Scientist: How does a nanobody grip a helical surface crowded with acidic side chains, with hydrophobic patches lying between them? The target is the Helicobacter UPF0763 protein CQA37_07820, possibly just one domain of it.

Target sequence: MKIAKKTAALFDENIHQQYSFGVLNKIDSKSALIALQKGELNNENIWLLKDNEDNEFALIPSQALNTLNQRMRDLQEERFFIRLEREIAQQMPIDMDDVVVIASEYIESFRKKDGSLPLLNARSIARDLKKQHPNLFFNLQDLLDKR

Starting nanobody: QVQLVESGGGLVQAGGSLRLSCAASGRTLRGYAMGWFRQAQGKEREFVATIILFGGRTYYTNSVKGRFTISRDDATNTVYLQMNSLKPEDTAIYYCAAGLIDRETRTMYPSKVKYWGQGTQVTVSS

Predicted structure:
């Protein structure tokens, strides 16, 4: 039940205390001066900047951006797996655990070389599993009770 | 990339308890079964426990049933092994693992492990 400290720092409810603040002064079409008004320049803080026209910008250290992107991918995968469980259950599996094992193997076939998953549709995956392994799911013909 | 980092090992007297943790760094491993293996000095690495994807069902080797409990915290991408009533025979290096399980035995074989942790020593004194 522990949240990873690095990820929690980016989504903490006191996130405004993690920002530096500054002013962006445009020098020409390709250059600008950034001056720190509050906070420290480091590789962890996100800078919130305003120019003299009240346009708002953010300067994100690459390390902080990478952490945010990783958290986004983690959340997307988490949502996919939660939805997949529900979608498989709606297909009426005879034994959920059997289907889960097969699903894990099937999903592994989509995994990229860097270990990430593409954006997968949970409903489509569940339908694929039923098509590929119809014997793992109840057949409605077996429910020949009433009209 | 993905690293599995175990913690919680140490020295404990027989009958005592320890809780091992395994935190994944990099990306979520929710799509894999998670498990624990152990390797005593001079022996081959053996399966201890696994928790499968969805449903949270758990499977244990016979020698630890009723004493060890595996659990998974999906929000933190962390797996735990609660070890109670420890015996000197439980002394080993404990490894966290992520991978696919065998459908028939519902256990994890080393050949189906995708990621291994570095191991944490558990020593149970008599």
């Amino acid at each position: 039940m522990k949240i990873a400290k690095k990820t929690a720092a980016l989504f903490d409810e006191n996130i405004h205390q993690q920002y530096s603040f500054g002013v962006l002064n445009k020098i020409d079409s390709k250059s600008a001066l950034i001056a720190l008004q509050k906070g420290e320049l480091n590789n962890e803080n996100i800078w919130l900047l305003k120019d003299n026209e009240d346009n708002e910008f953010a300067l994100i250290p690459s390390q902080a951006l990478n952490t945010l992107n990783q958290r986004m991918r983690d959340l997307q995968e988490e949502r996919f797996f939660i939805r997949l469980e529900r979608e498989i259950a709606q297909q009426m599996p005879i034994d959920m655990d059997d289907v889960v094992v097969i699903a894990s193997e099937y999903i592994e076939s989509f995994r990229k070389k860097d270990g990430s998953l593409p954006l997968l549709n949970a409903r489509s995956i569940a339908r694929d599993l039923k098509k590929q392994h119809p014997n793992l799911f109840f057949n409605l013909q077996d429910l020949l009770d009433k009209r | 990339q993905v690293q599995l980092v175990e913690s919680g090992g140490g020295l404990v007297q027989a009958g005592g308890s320890l809780r091992l943790s395994c935190a994944a760094s990099g990306r979520t491993l929710r799509g894999y079964a998670m498990g624990w293996f152990r390797q005593a000095q001079g022996k081959e690495r053996e399966f201890v426990a696994t928790i499968i994807l969805f449903g949270g069902r758990t499977y244990y080797t016979n020698s630890v049933k009723g004493r060890f409990t595996i659990s998974r915290d999906d929000a933190t991408n962390t797996v735990y092994l609660q070890m109670n009533s420890l015996k000197p025979e439980d002394t080993a290096i404990y490894y966290c693992a992520a991978g696919l399980i065998d459908r028939e035995t519902r256990t994890m074989y080393p050949s189906k492990v995708k990621y291994w942790g570095q191991g944490t020593q558990v020593t149970v004194s008599s």

Colleague: It has to accommodate both kinds of chemistry at close quarters. All the structures and effects here are model predictions, untested by experiment. Numbering runs sequentially along each chain, without an antibody scheme, and each round is compared with the best design so far, the reference.

Scientist: What does Y32V do, in CDR1?

Colleague: Computed binding goes up, and this becomes the reference. Tyr32 lies against the target's Glu108 and Arg111, hydrogen bonding to the latter, while the smaller valine hardly reaches either. The nanobody's Arg30 gains a backbone hydrogen bond to Arg111, so the benefit may come from the loop resettling.

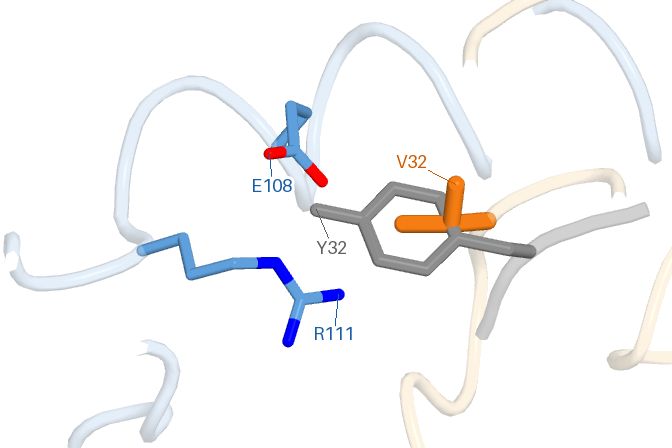
Y32V beside Glu108 and Arg111, with the old side chain gray, the new one orange and target residues blue. Each close-up shows one of several predicted models, with close polar atoms joined by dashes; a bond that most other predictions lack is treated as absent in the text.

Scientist: And R30L, Y59F, L100F and I101L, across all three loops?

Colleague: Together they are predicted to impair binding severely, leaving no reliable pose. In the reference, Arg30 forms a salt bridge with the target's Glu78, which leucine cannot do. Tyr59 only grazes the target's Asp97, Leu100 lies on Ser104, Glu105 and Glu108, and Ile101 meets Val101. No single substitution can be blamed.

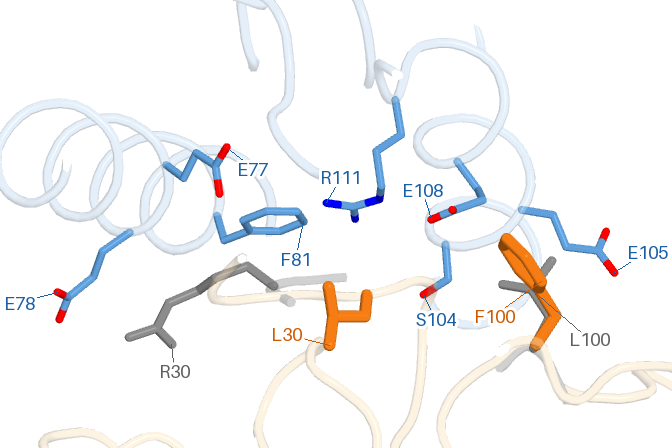
R30L and L100F, overlaid on the earlier pose, near target Glu78, Phe81, Glu105 and Glu108.

Scientist: What about R27S, R57K, Y59R and R103A?

Colleague: Computed binding drops sharply, with no dependable placement. Here Arg27 pairs with the target's Asp74 and Glu77, Arg57 pairs with Asp97, and Arg103 rests on Asp98 and Val101. Replacing these arginines plausibly weakens the match to an acidic surface, despite the charge added at 59.

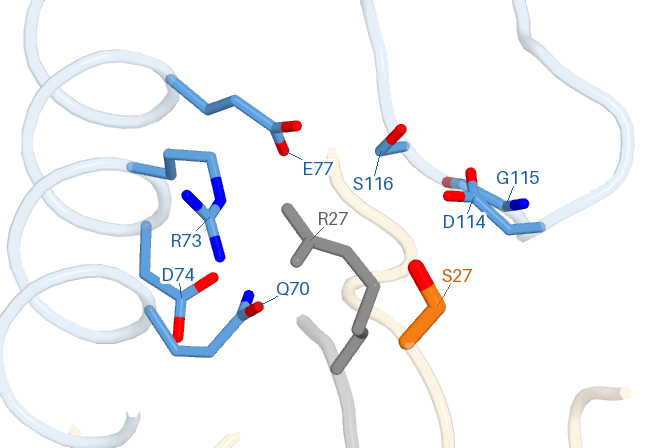
R27S near target Gln70, Asp74, Glu77 and Gly115.

Scientist: How do L29P, F54W, R103W and R106T fare?

Colleague: The set is predicted to be very harmful, and the pose becomes uncertain. Threonine cannot reproduce Arg106's salt bridges to the target's Asp95, Asp97 and Asp98. Tryptophan also removes the charge at 103 and adds bulk where Phe54 meets the target's Phe81 and Leu84, while proline constrains CDR1. Any of these could contribute.

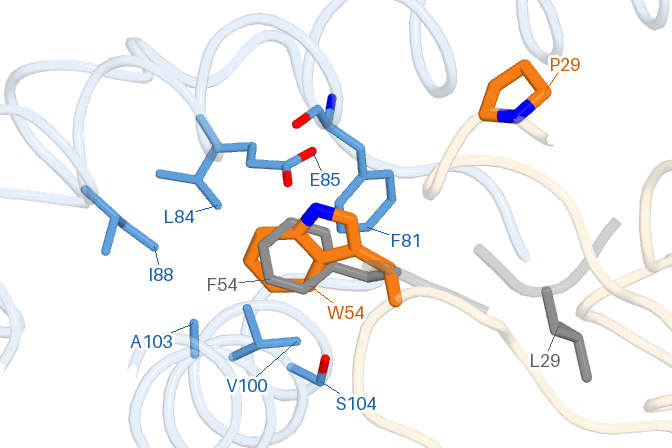
F54W and L29P, with target Phe81, Leu84, Ile88 and Val100.

Scientist: And R103F alone, in CDR3?

Colleague: That is enough to send computed binding far down, without a credible pose. Arg103 lies across the target's Asp98 and Val101. Phenylalanine might suit the valine but offers the aspartate nothing, which suggests a need for a flexible, positive side chain. The sets containing alanine or tryptophan here fit that reading.

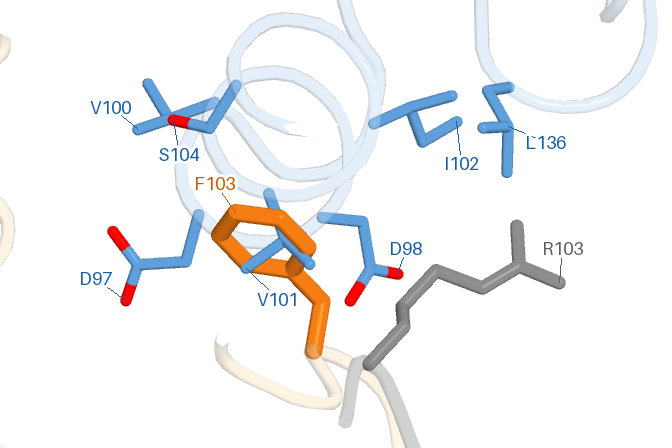
R103F, overlaid on the earlier pose, near target Asp98, Val101 and Ile102.

Scientist: What happens with L53P, R57S, L100F and D102E?

Colleague: They are predicted to improve binding, and all carry forward. Pro53 settles on the target's Val100, where leucine has no lasting contact. Ser57 trades a salt bridge with Asp97 for a hydrogen bond. Phe100 covers the same target residues as leucine, perhaps more fully, and position 102 stays clear of the target. The credit belongs to the group.

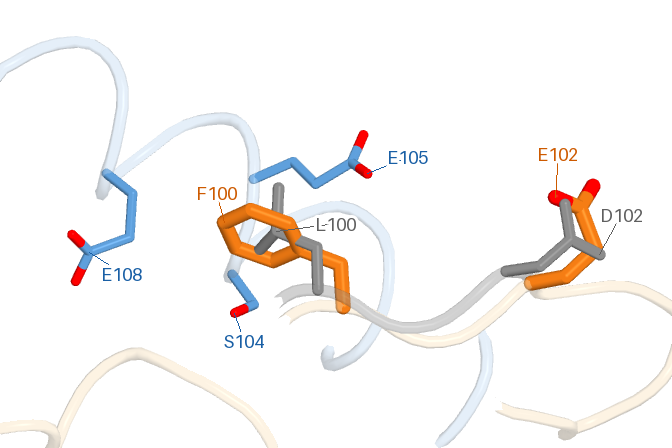
L100F and D102E, with target Ser104, Glu105 and Glu108.

Scientist: What does V32Y do on that background?

Colleague: Computed binding goes up, so tyrosine returns to the reference. Valine merely brushes the target's Ser104 and Glu108, whereas tyrosine rests on Glu108 and hydrogen bonds to both it and Arg111. Since the opposite substitution is favored in the first round, the preference apparently depends on the surrounding loops.

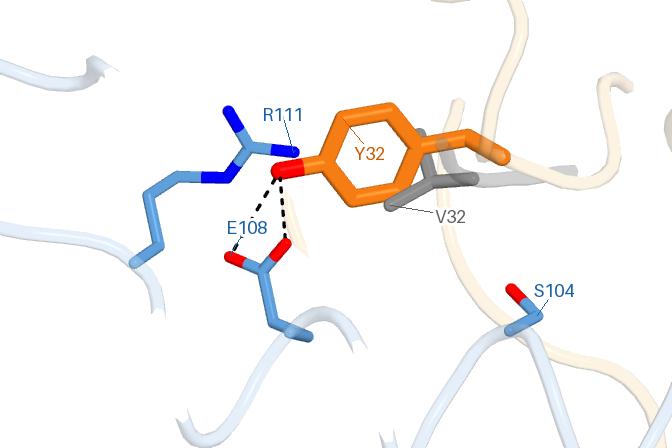
V32Y beside target Ser104, Glu108 and Arg111.

Scientist: How about G26H, P53S, F100R and R106K?

Colleague: They are predicted to impair binding greatly. His26 scarcely touches the target, like glycine. Ser53 exchanges contact with the target's Val100 for a hydrogen bond to Ser104, and Arg100 keeps only Glu105 among phenylalanine's partners. Lys106 loses the salt bridge to Asp97, and the nanobody's Lys112 loses its own to Glu105. Extra positive charge evidently guarantees nothing.

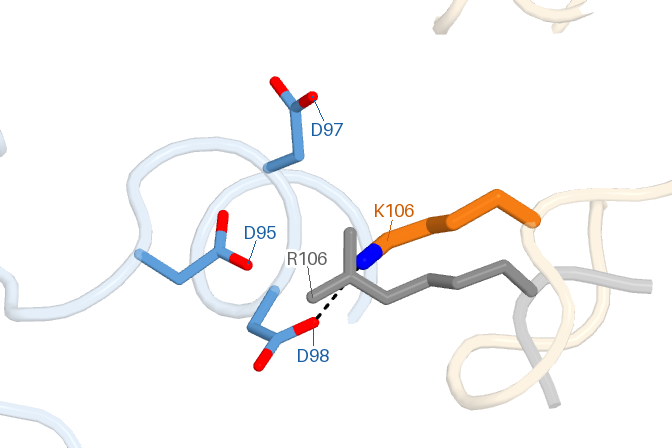
R106K beside target Asp95, Asp97 and Asp98.

Scientist: And F100Q, E102D, R106K and K112E, all in CDR3?

Colleague: Computed binding falls steeply, and no pose is trustworthy. K112E puts a negative charge where lysine pairs with the target's Glu105, so repulsion is a reasonable suspect. But the ring at 100 and the arginine at 106 disappear too, and their effects cannot be separated.

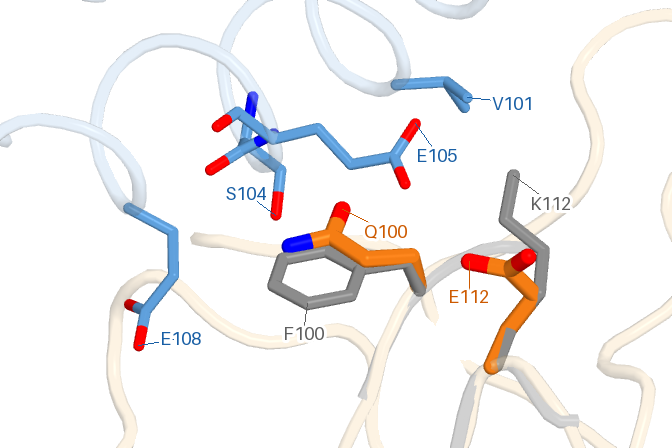
F100Q and K112E, overlaid on the earlier pose, near target Ser104, Glu105 and Glu108.

Scientist: What about F54D, in CDR2?

Colleague: It is predicted to be very harmful, with no convincing pose. Phe54 sits against the target's Phe81, Leu84, Glu85 and Val100. Aspartate would probably leave that largely hydrophobic patch uncovered while bringing a like charge near Glu85.

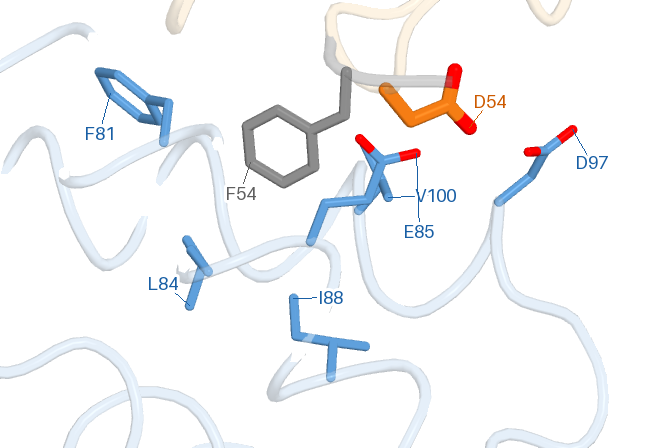
F54D, overlaid on the earlier pose, among target Phe81, Leu84, Glu85 and Val100.

Scientist: What does T28S do, in CDR1?

Colleague: It is predicted to be harmless, with no clear gain, so threonine stays. Thr28 leans on the target's Asp74, while serine only skims Asp74 and Glu77. The nanobody's Arg106 also loses its salt bridge to Asp97. Threonine's methyl group seems dispensable.

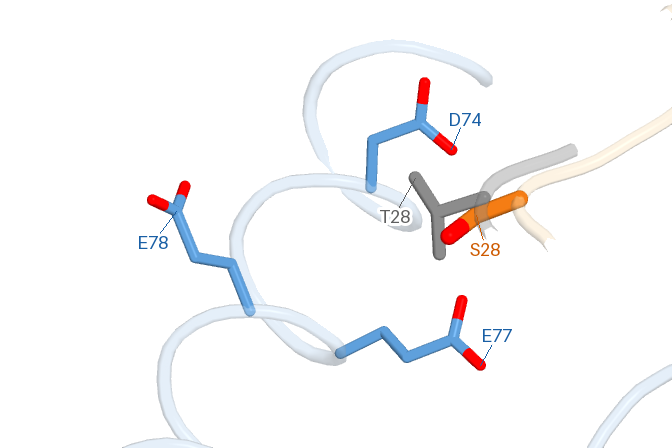
T28S near target Asp74, Glu77 and Glu78.

Scientist: And K112H, in CDR3?

Colleague: Computed binding goes down a long way, and the nanobody has no secure placement. Histidine is shorter than lysine and mostly uncharged at neutral pH, so it probably cannot sustain the salt bridge to the target's Glu105. That also fits the earlier set containing K112E.

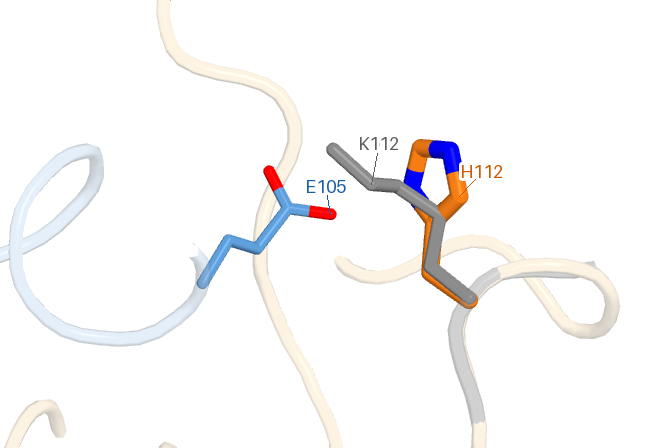
K112H, overlaid on the earlier pose, beside target Glu105.

Scientist: How does I52V fare, in CDR2?

Colleague: Computed binding is essentially unchanged, and the reference keeps isoleucine. Ile52 touches the target's Asp97 and Val100. Valine retains just Val100, while the neighboring Pro53 picks up Ser104. A slightly smaller hydrophobic side chain appears to suffice.

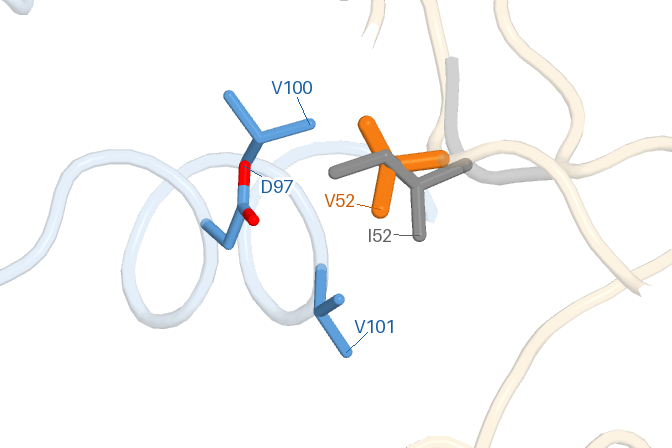
I52V near target Asp97, Val100 and Val101.

Scientist: And I52R?

Colleague: That substitution is predicted to impair binding severely, leaving the pose unresolved. The target's Asp97 might seem an inviting partner, but this position also faces Val100. A long, charged side chain probably fits poorly where compact isoleucine and valine both work.

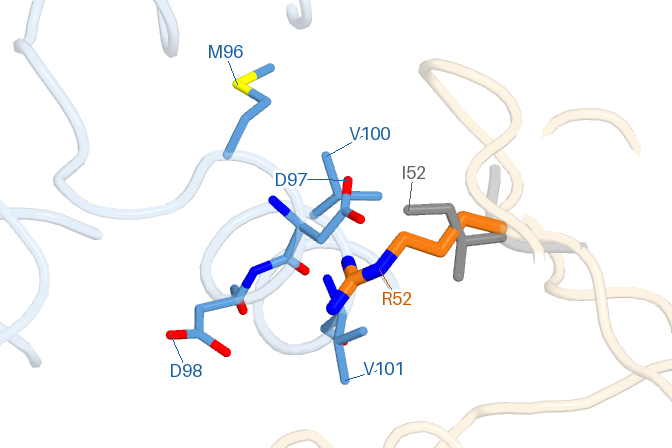
I52R, overlaid on the earlier pose, near target Asp97, Asp98 and Val100.

Scientist: What about T28A?

Colleague: Computed binding goes down sharply. Alanine loses the contact with the target's Asp74, and the pose shifts. Tyr32 no longer hydrogen bonds to the target's Arg111, and Phe54 leaves Leu84 and Glu85. Since serine is tolerated, the hydroxyl may matter, although the contacts do not show how.

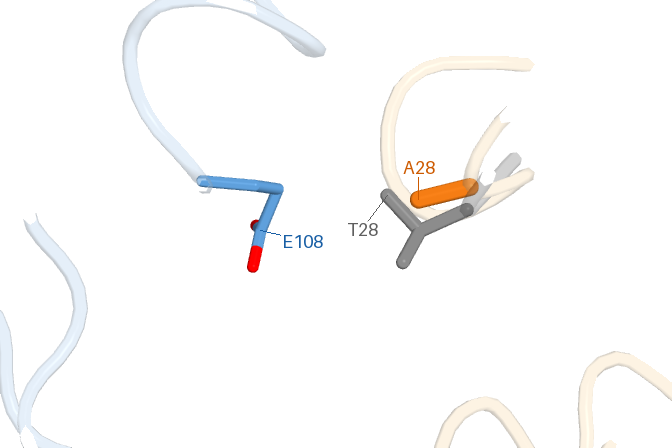
T28A, with the old binder overlaid on the new pose and target Glu108 drawn.

Scientist: And G26E, R27S, P53R and Y59F?

Colleague: The combination is predicted to be very harmful. Glu26 finds no steady partner, Ser27 gives up arginine's contacts with the target's Arg111 and Gly115, and Arg53 loses Val100. Phe59 still touches Asp97 but lacks the hydroxyl to hydrogen bond with it. The pose moves too, making individual causes hard to assign.

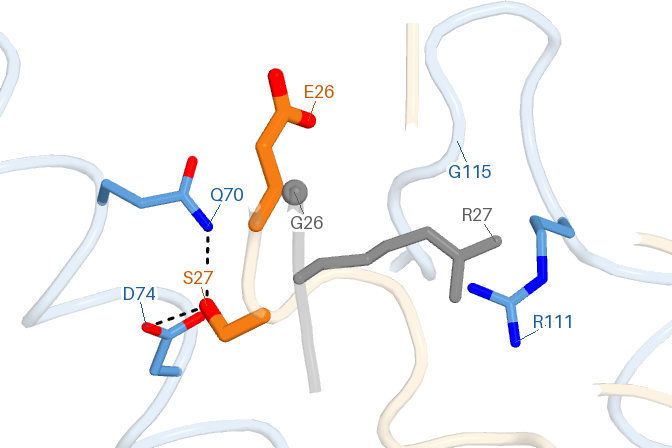
R27S and G26E near target Gln70, Asp74, Arg111 and Gly115.

Scientist: Which design comes out best overall?

Colleague: The reference from round seven, carrying L53P, R57S, L100F and D102E, with Tyr32 restored. Its predicted binding is far better than the start's, though confidence in the modelled interface is only moderate.

Final nanobody: QVQLVESGGGLVQAGGSLRLSCAASGRTLRGYAMGWFRQAQGKEREFVATIIPFGGSTYYTNSVKGRFTISRDDATNTVYLQMNSLKPEDTAIYYCAAGFIERETRTMYPSKVKYWGQGTQVTVSS

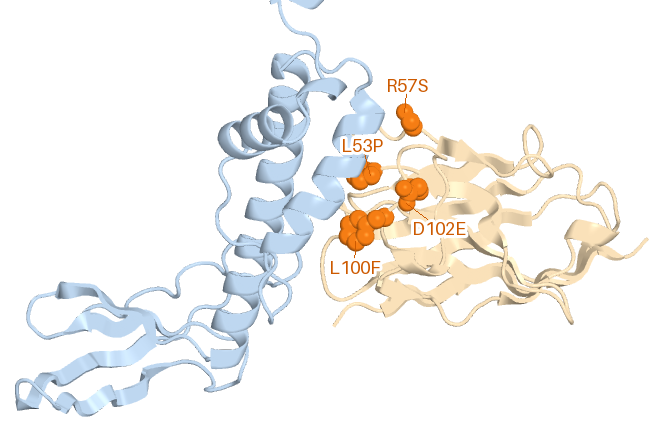
The final complex, with the target pale blue, the binder pale orange and side chains that differ from the start as orange spheres.

Scientist: So what does this target want from a binder?

Colleague: The predictions favor long, positive CDR3 side chains facing its acids: Arg103 at Asp98, Lys112 at Glu105 and, on less direct evidence, Arg106 at the Asp95, Asp97 and Asp98 cluster. In CDR2 they favor hydrophobic cover, with Phe54 on the target's Phe81 and Leu84, and isoleucine or valine at 52 against Val100. Position 28 suits a small residue with a hydroxyl. Pro53, Ser57, Phe100 and Glu102 are supported only as a group, and Tyr32 in their company. The predictions argue against stripping the CDR3 charges, shrinking 28 to alanine, or putting charge into the hydrophobic contacts at 52 and 54, even with an acid nearby.